# Editing a minibinder against a DUF6362 domain-containing protein from Rhodobacterales

Target sequence: MADNWTRAMVADRLDLAADVMRAMPPVRPQGYVSAWPEYLSTFADQVGQEPRMKKPLPSPRMITQADEAMLWLRWVDKDIGQILWARANRKPWKRITWHHGISRATANRRHDYGLAVIVWKLNGRTVPRKRSMAYVIGQTV

Starting binder: SDDDLDEEERFDLTQLIKAAIYQFMLAKFEEFGFEDLDEDEIADILEDLFDANPELKKLADRLLSREELIKIGMNYYEFLKIFGQ

Predicted complex (target, then binder):
């Protein structure tokens, strides 16, 4: 992993993960025509290529990056990870604040903190237990 | 032969299978609103959906064991329970 991750890079990867998972073909009941056979026939040609989103279906490297970013959500407290994933899925702040029973200011602070925690861990640092959210955020770019 | 897949190729194709399992679990979660599922229930879901998608089944069987597929399904179900809101 790169030692120079920023909060914006993490947010971009979470946004990408949400977009990729929405772009994957749906599973269909037996007897329905699905896009999976067609997708599979072209998928191997893209193995080893740089990550990119092809419309409508993702490349292998995009899927890899998406799955990795989804795992990062397990590194933060559950409620914070829910806020991060909701924003990656473009949910408006009003839905997030209502769902969690918190103010917009608190939701934004928790969102920033969640990104920062992931940045710390990706840069090989241990998040200090005795420091404020503001400190943890302020030690990231 | 096709058995000469390098580690990068196997990893990338395995991620494809994991993404497909995510779609399986998402479809079931949205359709039936799963609250709690045990390992046997996840296995049944995956079996039914792979049987309906034989090209995916062939690829998955080549790359992963049954135990690994069930673990992936359980992990994605847990993700959806926690974050899928």
């Amino acid at each position: 992993m790169a030692d120079n991750w920023t909060r914006a890079m993490v947010a971009d990867r979470l946004d990408l993960a949400a977009d990729v998972m929405r772009a994957m073909p749906p599973v269909r009941p037996q007897g329905y025509v699905s896009a999976w056979p067609e997708y599979l026939s072209t998928f191997a040609d893209q193995v080893g290529q740089e990550p990119r989103m092809k419309k409508p279906l993702p490349s292998p490297r995009m899927i890899t990056q998406a799955d990795e970013a989804m795992l990062w959500l397990r590194w933060v407290d559950k409620d914070i990870g829910q806020i991060l994933w909701a924003r990656a899925n473009r949910k408006p702040w009003k839905r997030i604040t209502w769902h969690h029973g918190i103010s917009r200011a608190t939701a934004n602070r928790r969102h920033d903190y969640g990104l920062a925690v992931i940045v710390w861990k990706l840069n090989g640092r241990t998040v200090p237990r005795k420091r404020s959210m503001a400190y943890v955020i302020g030690q990231t770019v | 032969s096709d058995d000469d897949l390098d580690e990068e190729e196997r990893f990338d194709l395995t991620q494809l299978i994991k993404a497909a399992i995510y779609q399986f679990m998402l479809a079931k979660f949205e359709e039936f609103g799963f609250e709690d599922l045990d390992e046997d229930e996840i296995a049944d879901i995956l079996e039914d959906l792979f049987d309906a998608n034989p090209e995916l089944k062939k690829l998955a069987d080549r790359l992963l064991s049954r135990e690994e597929l069930i673990k992936i399904g359980m992990n994605y179900y847990e993700f959806l329970k926690i974050f899928g809101q």

All structures, and all gains, losses and unchanged outcomes described here, are computational estimates rather than measurements.

## Design 1: Q23F

The Q23F variant was predicted to bind worse than its parent, the starting binder. Gln23, in the binder's first helix, had hydrogen-bonded to the backbone of target Met21 and rested against Met24. Phenylalanine lay against target Ala23 and Met24, but its ring cannot replace an amide's hydrogen bond. The pose also shifted, separating binder Leu56 from target Trp36. These losses probably outweighed the added nonpolar contact, and the edit was dropped.

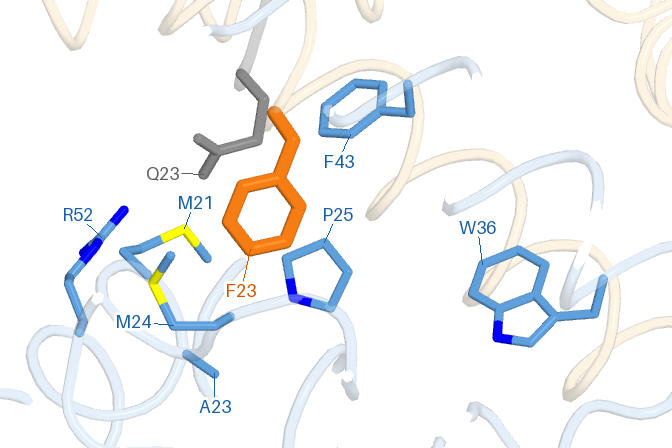
Q23F near target Met21, Ala23 and Met24, with the old side chain in gray, the new one in orange and target residues in blue. Only one of the repeated predictions is pictured each time, with dashes for its possible hydrogen bonds; the text counts only contacts that most of the models share.

## Design 2: K18Y/Y76V

With K18Y/Y76V, predicted binding was weaker. In the parent, Lys18 of helix 1 formed a salt bridge with target Asp67, while Tyr76 of helix 4 hydrogen-bonded to the same aspartate and lay against target Met70. The variant could not be placed reliably on the target. Removing both partners of Asp67 was a plausible cause, although the effects of the two edits could not be separated. Neither was kept.

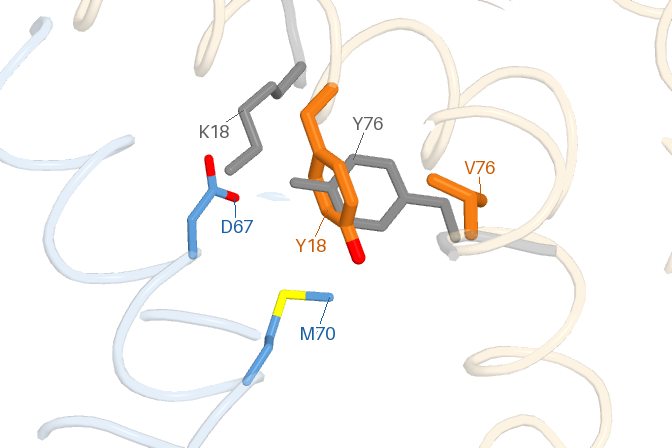
K18Y/Y76V with target Asp67 and Met70.

## Design 3: F83L

F83L ranked lower than the parent and was discarded. Phe83, in helix 4, had nestled among target Leu73, Gly81, Gln82 and Trp85. Leucine is also hydrophobic, but it is smaller and lacks a flat aromatic face. Its contacts were unknown because the modelled complex was uncertain, yet the outcome suggested that this site needed the size or shape of a ring.

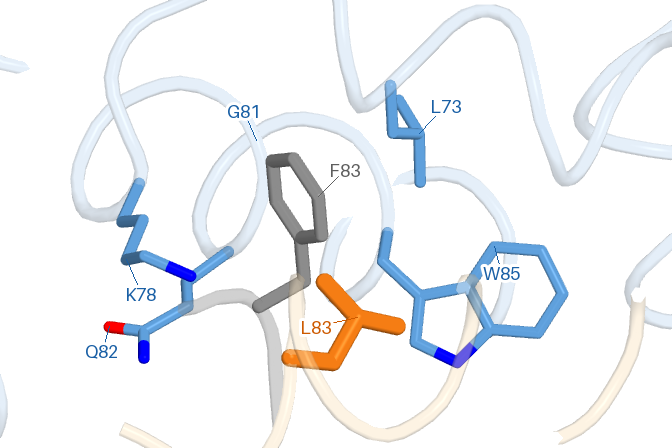
F83L among target Leu73, Gly81, Gln82 and Trp85.

## Design 4: E78R

Predicted binding weakened with E78R. Glu78, in binder helix 4, had only grazed target Arg74, and the new arginine made no consistent contact with the target. Reversing the charge may have turned a loose attraction to Arg74 into repulsion. The parent kept its glutamate.

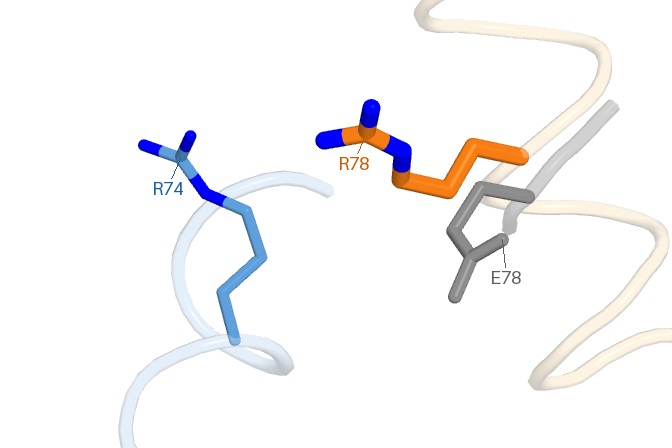
E78R beside target Arg74.

## Design 5: K18L/A52V

The pair K18L/A52V was predicted to bind worse. Leu18 could not form the salt bridge that lysine had made with target Asp67, and it scarcely reached that residue. In binder helix 2, Ala52 had brushed target Gln30, whereas the larger valine settled against target Gly31. The lost ion pair was a likely explanation, consistent with design 2, but Lys18 was not changed alone in either case. Both edits were dropped.

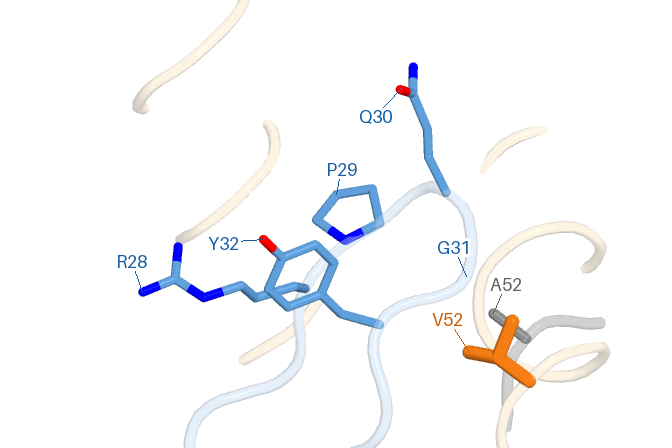
A52V beside target Gln30 and Gly31.

## Design 6: D12Y/F83K

D12Y/F83K ranked far lower than the parent. Asp12, in helix 1, had lain against target Val47 and Pro60, and Phe83 had occupied the site around target Leu73 and Trp85. No dependable arrangement emerged for the variant. A flexible, charged lysine would be a poor substitute for a ring in that largely nonpolar site, though the bulky tyrosine at position 12 may also have contributed. Neither edit was carried forward.

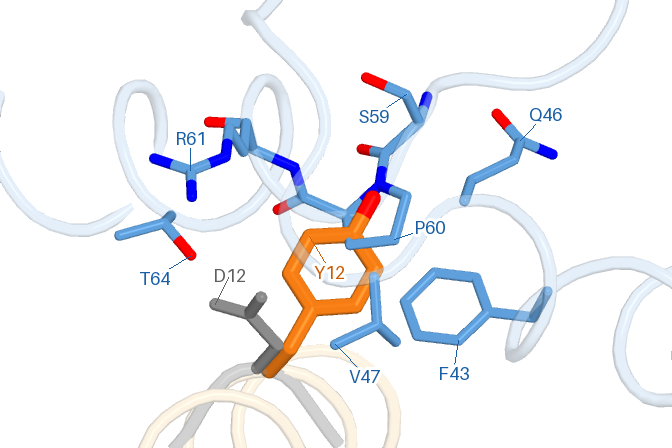
D12Y near target Val47 and Pro60, with the variant laid onto the parent's pose.

## Design 7: E78T

The E78T variant had weaker predicted binding and was set aside. Threonine, short and uncharged, lost the parent's marginal contact with target Arg74 and found no other regular partner. Since it added no positive charge, repulsion could not explain both this result and design 4. Loss of the negative charge could, although threonine's branched side chain is also less suited to a helix.

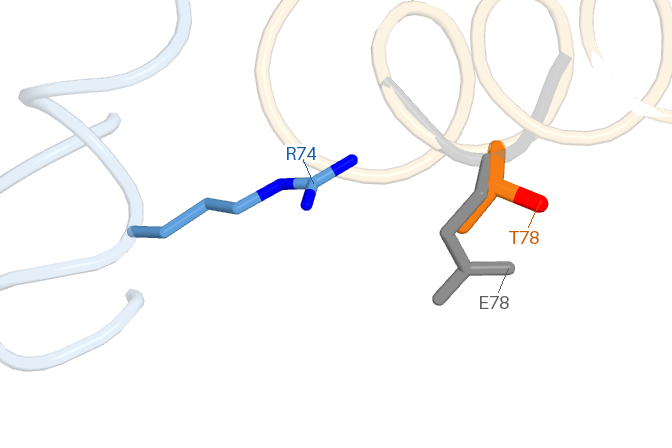
E78T beside target Arg74.

## Design 8: E78Q

E78Q also ranked lower, so Glu78 stayed. Glutamine nearly matches glutamate in size and is comfortable in a helix, yet it too made no persistent target contact. With arginine, threonine and glutamine all falling short, the simplest inference was that the negative charge mattered. It may have attracted target Arg74 at a distance, without a close salt bridge.

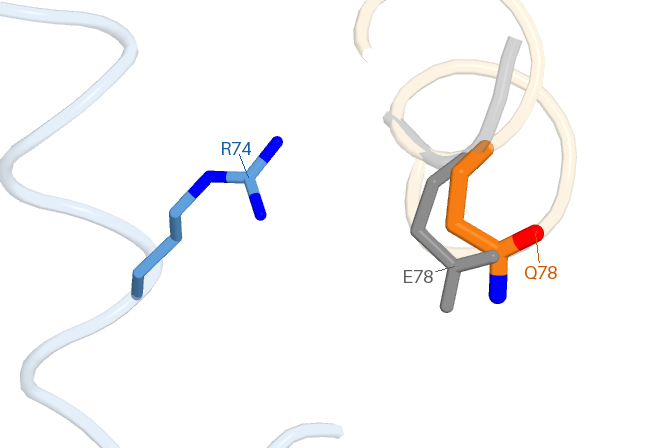
E78Q beside target Arg74.

## Design 9: L13N

L13N was predicted to bind better and became the new parent. Leu13, in helix 1, had pressed against target Phe43, whereas the smaller, polar asparagine made only glancing contact with that ring. Giving up hydrophobic packing is usually costly, and the contacts did not explain the gain.

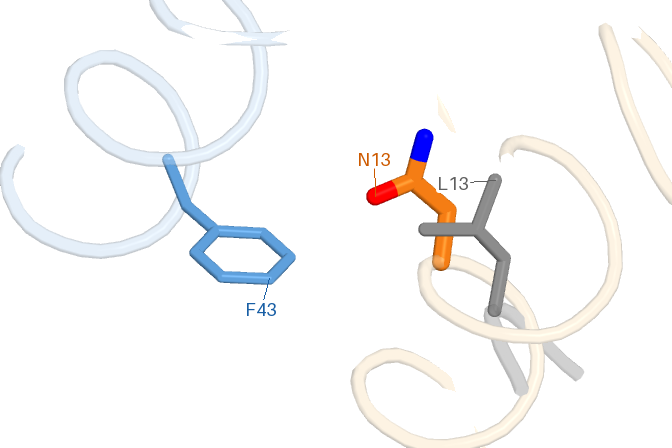
L13N beside target Phe43.

## Design 10: L16D

Added to the L13N parent, L16D weakened predicted binding. Leu16, in helix 1, had sat against target Tyr39, Leu40 and Phe43. Aspartate instead formed a salt bridge with target Arg28 and a hydrogen bond, involving backbone, with target Trp36. The pose shifted, bringing binder Asn53 against target Tyr39 and breaking the bond from binder Gln23 to the target's Met21 backbone.

The new polar contacts apparently did not repay the cost of placing a charge near nonpolar groups and rearranging the interface. Leucine was retained.

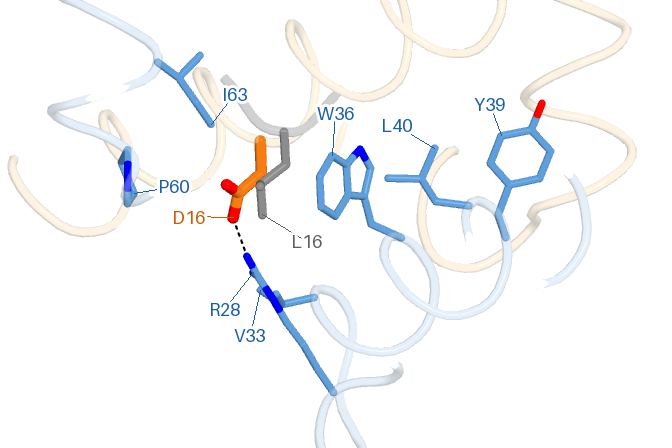
L16D with target Arg28, Trp36, Tyr39 and Leu40.

## Design 11: F24Y

F24Y ranked about level with the parent and was not adopted. Phe24, in helix 1, had touched target Val27 and Arg28. Tyrosine kept only the Val27 contact, while elsewhere binder Gln85 came to rest against target His99. The position seemed to tolerate an added hydroxyl, which found no hydrogen-bond partner on the target.

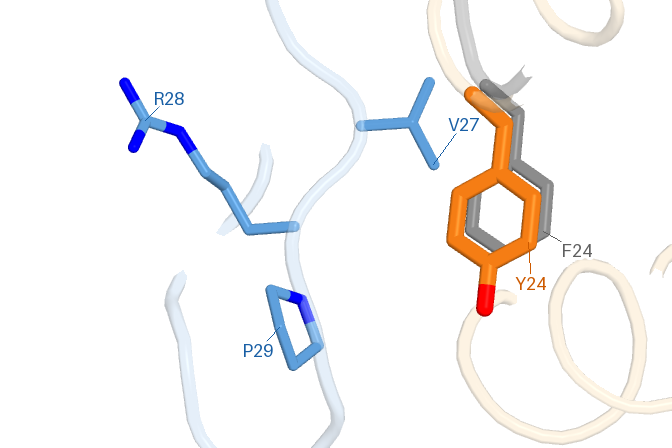
F24Y near target Val27 and Arg28.

## Design 12: F11Y/Y76F

Predicted binding was stronger with F11Y/Y76F, and both edits were carried forward. In helix 1, Phe11 had simply leaned on target Thr64, whereas tyrosine's hydroxyl allowed a hydrogen bond to it. In helix 4, Tyr76 had touched and hydrogen-bonded to target Asp67. Phe76 gave up that bond and lay against target Met21 and Met70, whose flexible, nonpolar side chains suit an aromatic ring.

The pose shifted, and binder Tyr22 now met Asp67 and hydrogen-bonded to it, so the aspartate still had a tyrosine partner. Binder Gln23 moved its hydrogen bond from the backbone of target Met21 to that of Val20. The gain may have come from this better overall matching of polar and nonpolar groups, but it could not be assigned to either edit alone.

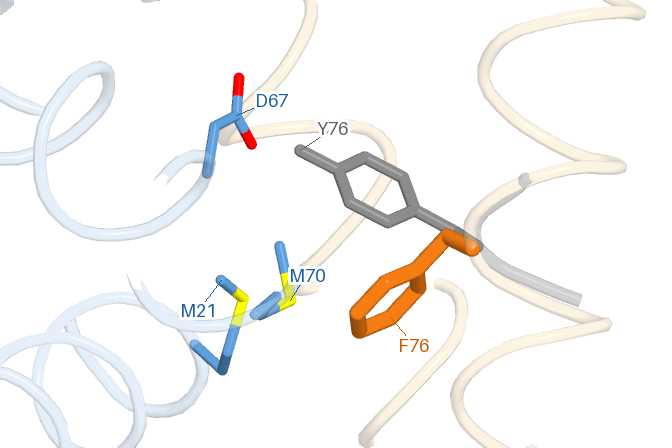
Y76F with target Met21, Asp67 and Met70.

## Design 13: E9Q

E9Q left predicted binding essentially unchanged. Glu9, in helix 1, had only skimmed target Gln30 in the new parent, and glutamine had no lasting target contact. Unlike the charge at position 78, this peripheral charge appeared to matter little. The edit was not kept.

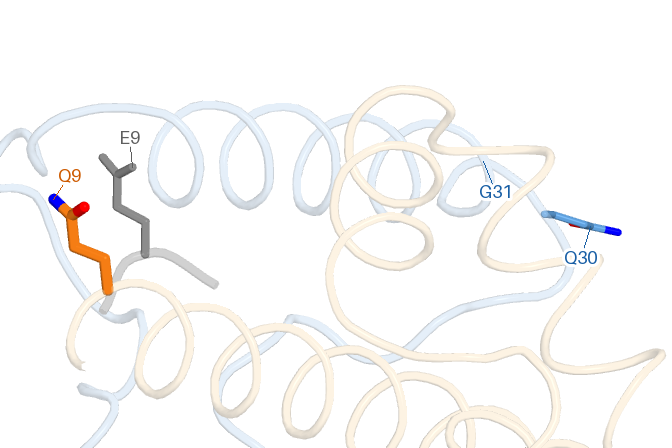
E9Q near target Gln30 and Gly31.

## Design 14: Q15E

The Q15E variant ranked higher and became the parent. Gln15, in helix 1, had lain against target Pro60 and Ile63 and hydrogen-bonded to Thr64. Glutamate preserved these contacts and added a hydrogen bond to the Thr64 backbone. A carboxylate is a strong hydrogen-bond acceptor, which may explain the gain despite two apparent costs: Glu15 sat near the like charge of target Asp67, and binder Gln23 lost a hydrogen bond to the backbone of target Ala23.

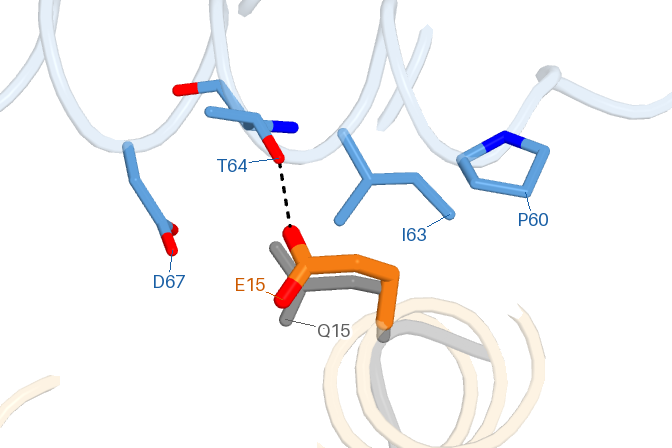
Q15E with target Pro60, Ile63, Thr64 and Asp67.

## Design 15: F79L

F79L was predicted to bind far worse and was rejected. Phe79, in helix 4, had fitted against target Met70, Leu73 and Trp85, next to the site occupied by binder Phe83. With leucine, the model gave no trustworthy placement of the binder. As at position 83, hydrophobicity alone seemed insufficient, probably because leucine could not fill the space left by the ring.

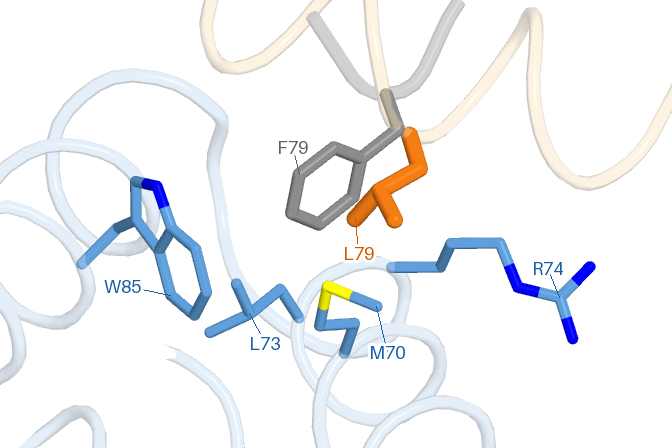
F79L among target Met70, Leu73 and Trp85.

## Design 16: L59K/F79Y

With L59K/F79Y, predicted binding was far weaker, and the binding geometry was left unresolved. Leu59, in helix 3, had made no regular target contact, but a lysine there could have disturbed the binder's own packing. Tyr79 kept the ring that had met target Met70, Leu73 and Trp85, while adding a hydroxyl that this nonpolar patch might not accommodate. Either edit could have been responsible, and both were dropped.

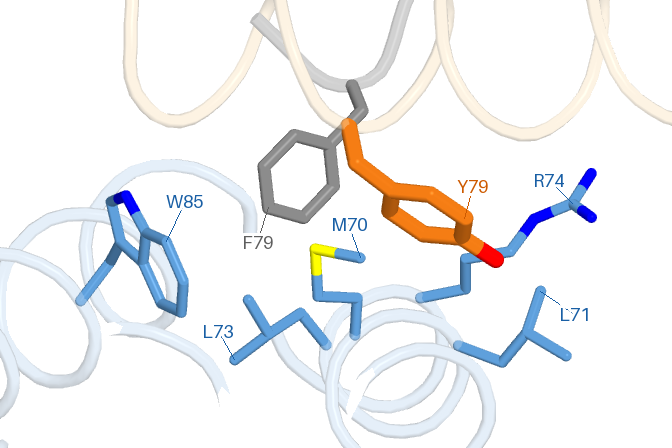
F79Y among target Met70, Leu73 and Trp85.

## Design 17: L16D

On the parent that now carried Tyr11, Asn13, Glu15 and Phe76, L16D ranked far lower and was again discarded. Here Leu16 had only light contact with target Trp36, Pro58 and Ile63. Aspartate hydrogen-bonded to target Ser34 and lay against Trp36, but binder Leu56 lost its contact with that tryptophan. As in design 10, new polar bonds came with a loss elsewhere. Both results suggested that a charge was poorly suited to these largely nonpolar surroundings, even when the leucine made little direct contact.

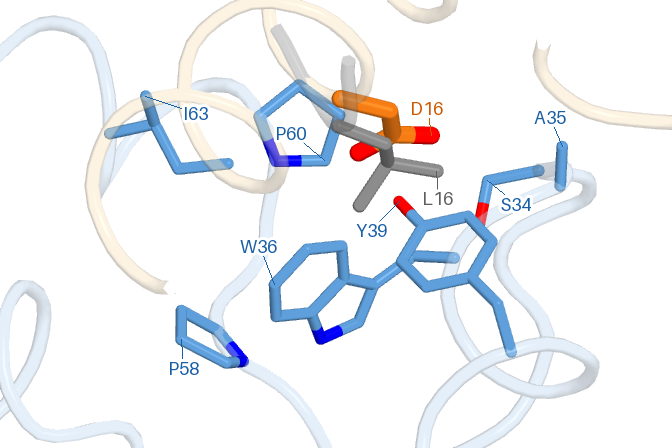
L16D with target Ser34, Trp36, Pro58 and Ile63.

## The final design

The best binder was design 14, which carried F11Y/L13N/Q15E/Y76F. It ranked far higher than the starting binder, and its interface was predicted with confidence.

Final sequence: SDDDLDEEERYDNTELIKAAIYQFMLAKFEEFGFEDLDEDEIADILEDLFDANPELKKLADRLLSREELIKIGMNFYEFLKIFGQ

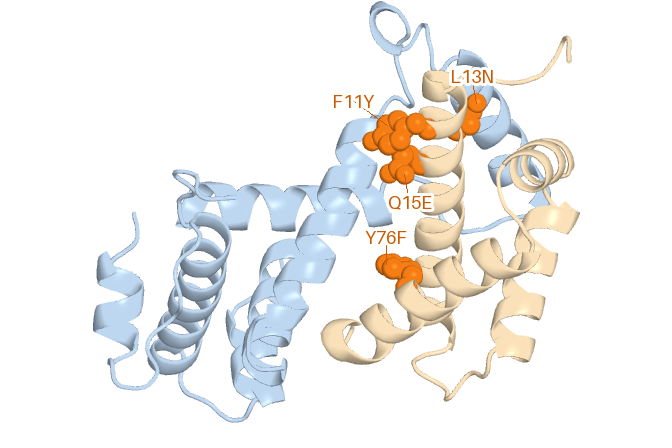
The final complex, with the target in pale blue, the binder in pale orange and the side chains that differ from the start as orange spheres.

## What the predictions favored against this target

Binder helices 1 and 4 carried most of the interface. On helix 4, the predictions favored phenylalanine at positions 79 and 83, against the target surface around Met70, Leu73 and Trp85. Leucine fell short at both. Phe76, introduced together with Tyr11, extended this aromatic face to target Met21.

On helix 1, they favored polar groups with specific partners: Tyr11 and Glu15 hydrogen-bonded to target Thr64, Lys18 and Tyr22 engaged target Asp67, and Gln23 bonded to the backbone of target Val20. Binder Glu30 formed a salt bridge with target Arg22, and binder Ala20 and Leu56 lay against target Trp36, though none of these was edited. Asparagine was preferred to leucine at position 13 for reasons that remained unclear, while positions 9 and 24 tolerated conservative changes.

The predictions argued against shrinking the rings at 79 and 83, putting aspartate at 16, replacing the amide at 23 with phenylalanine, or removing the negative charge at 78. Losing Lys18 also looked unfavorable, although that evidence came only from paired edits.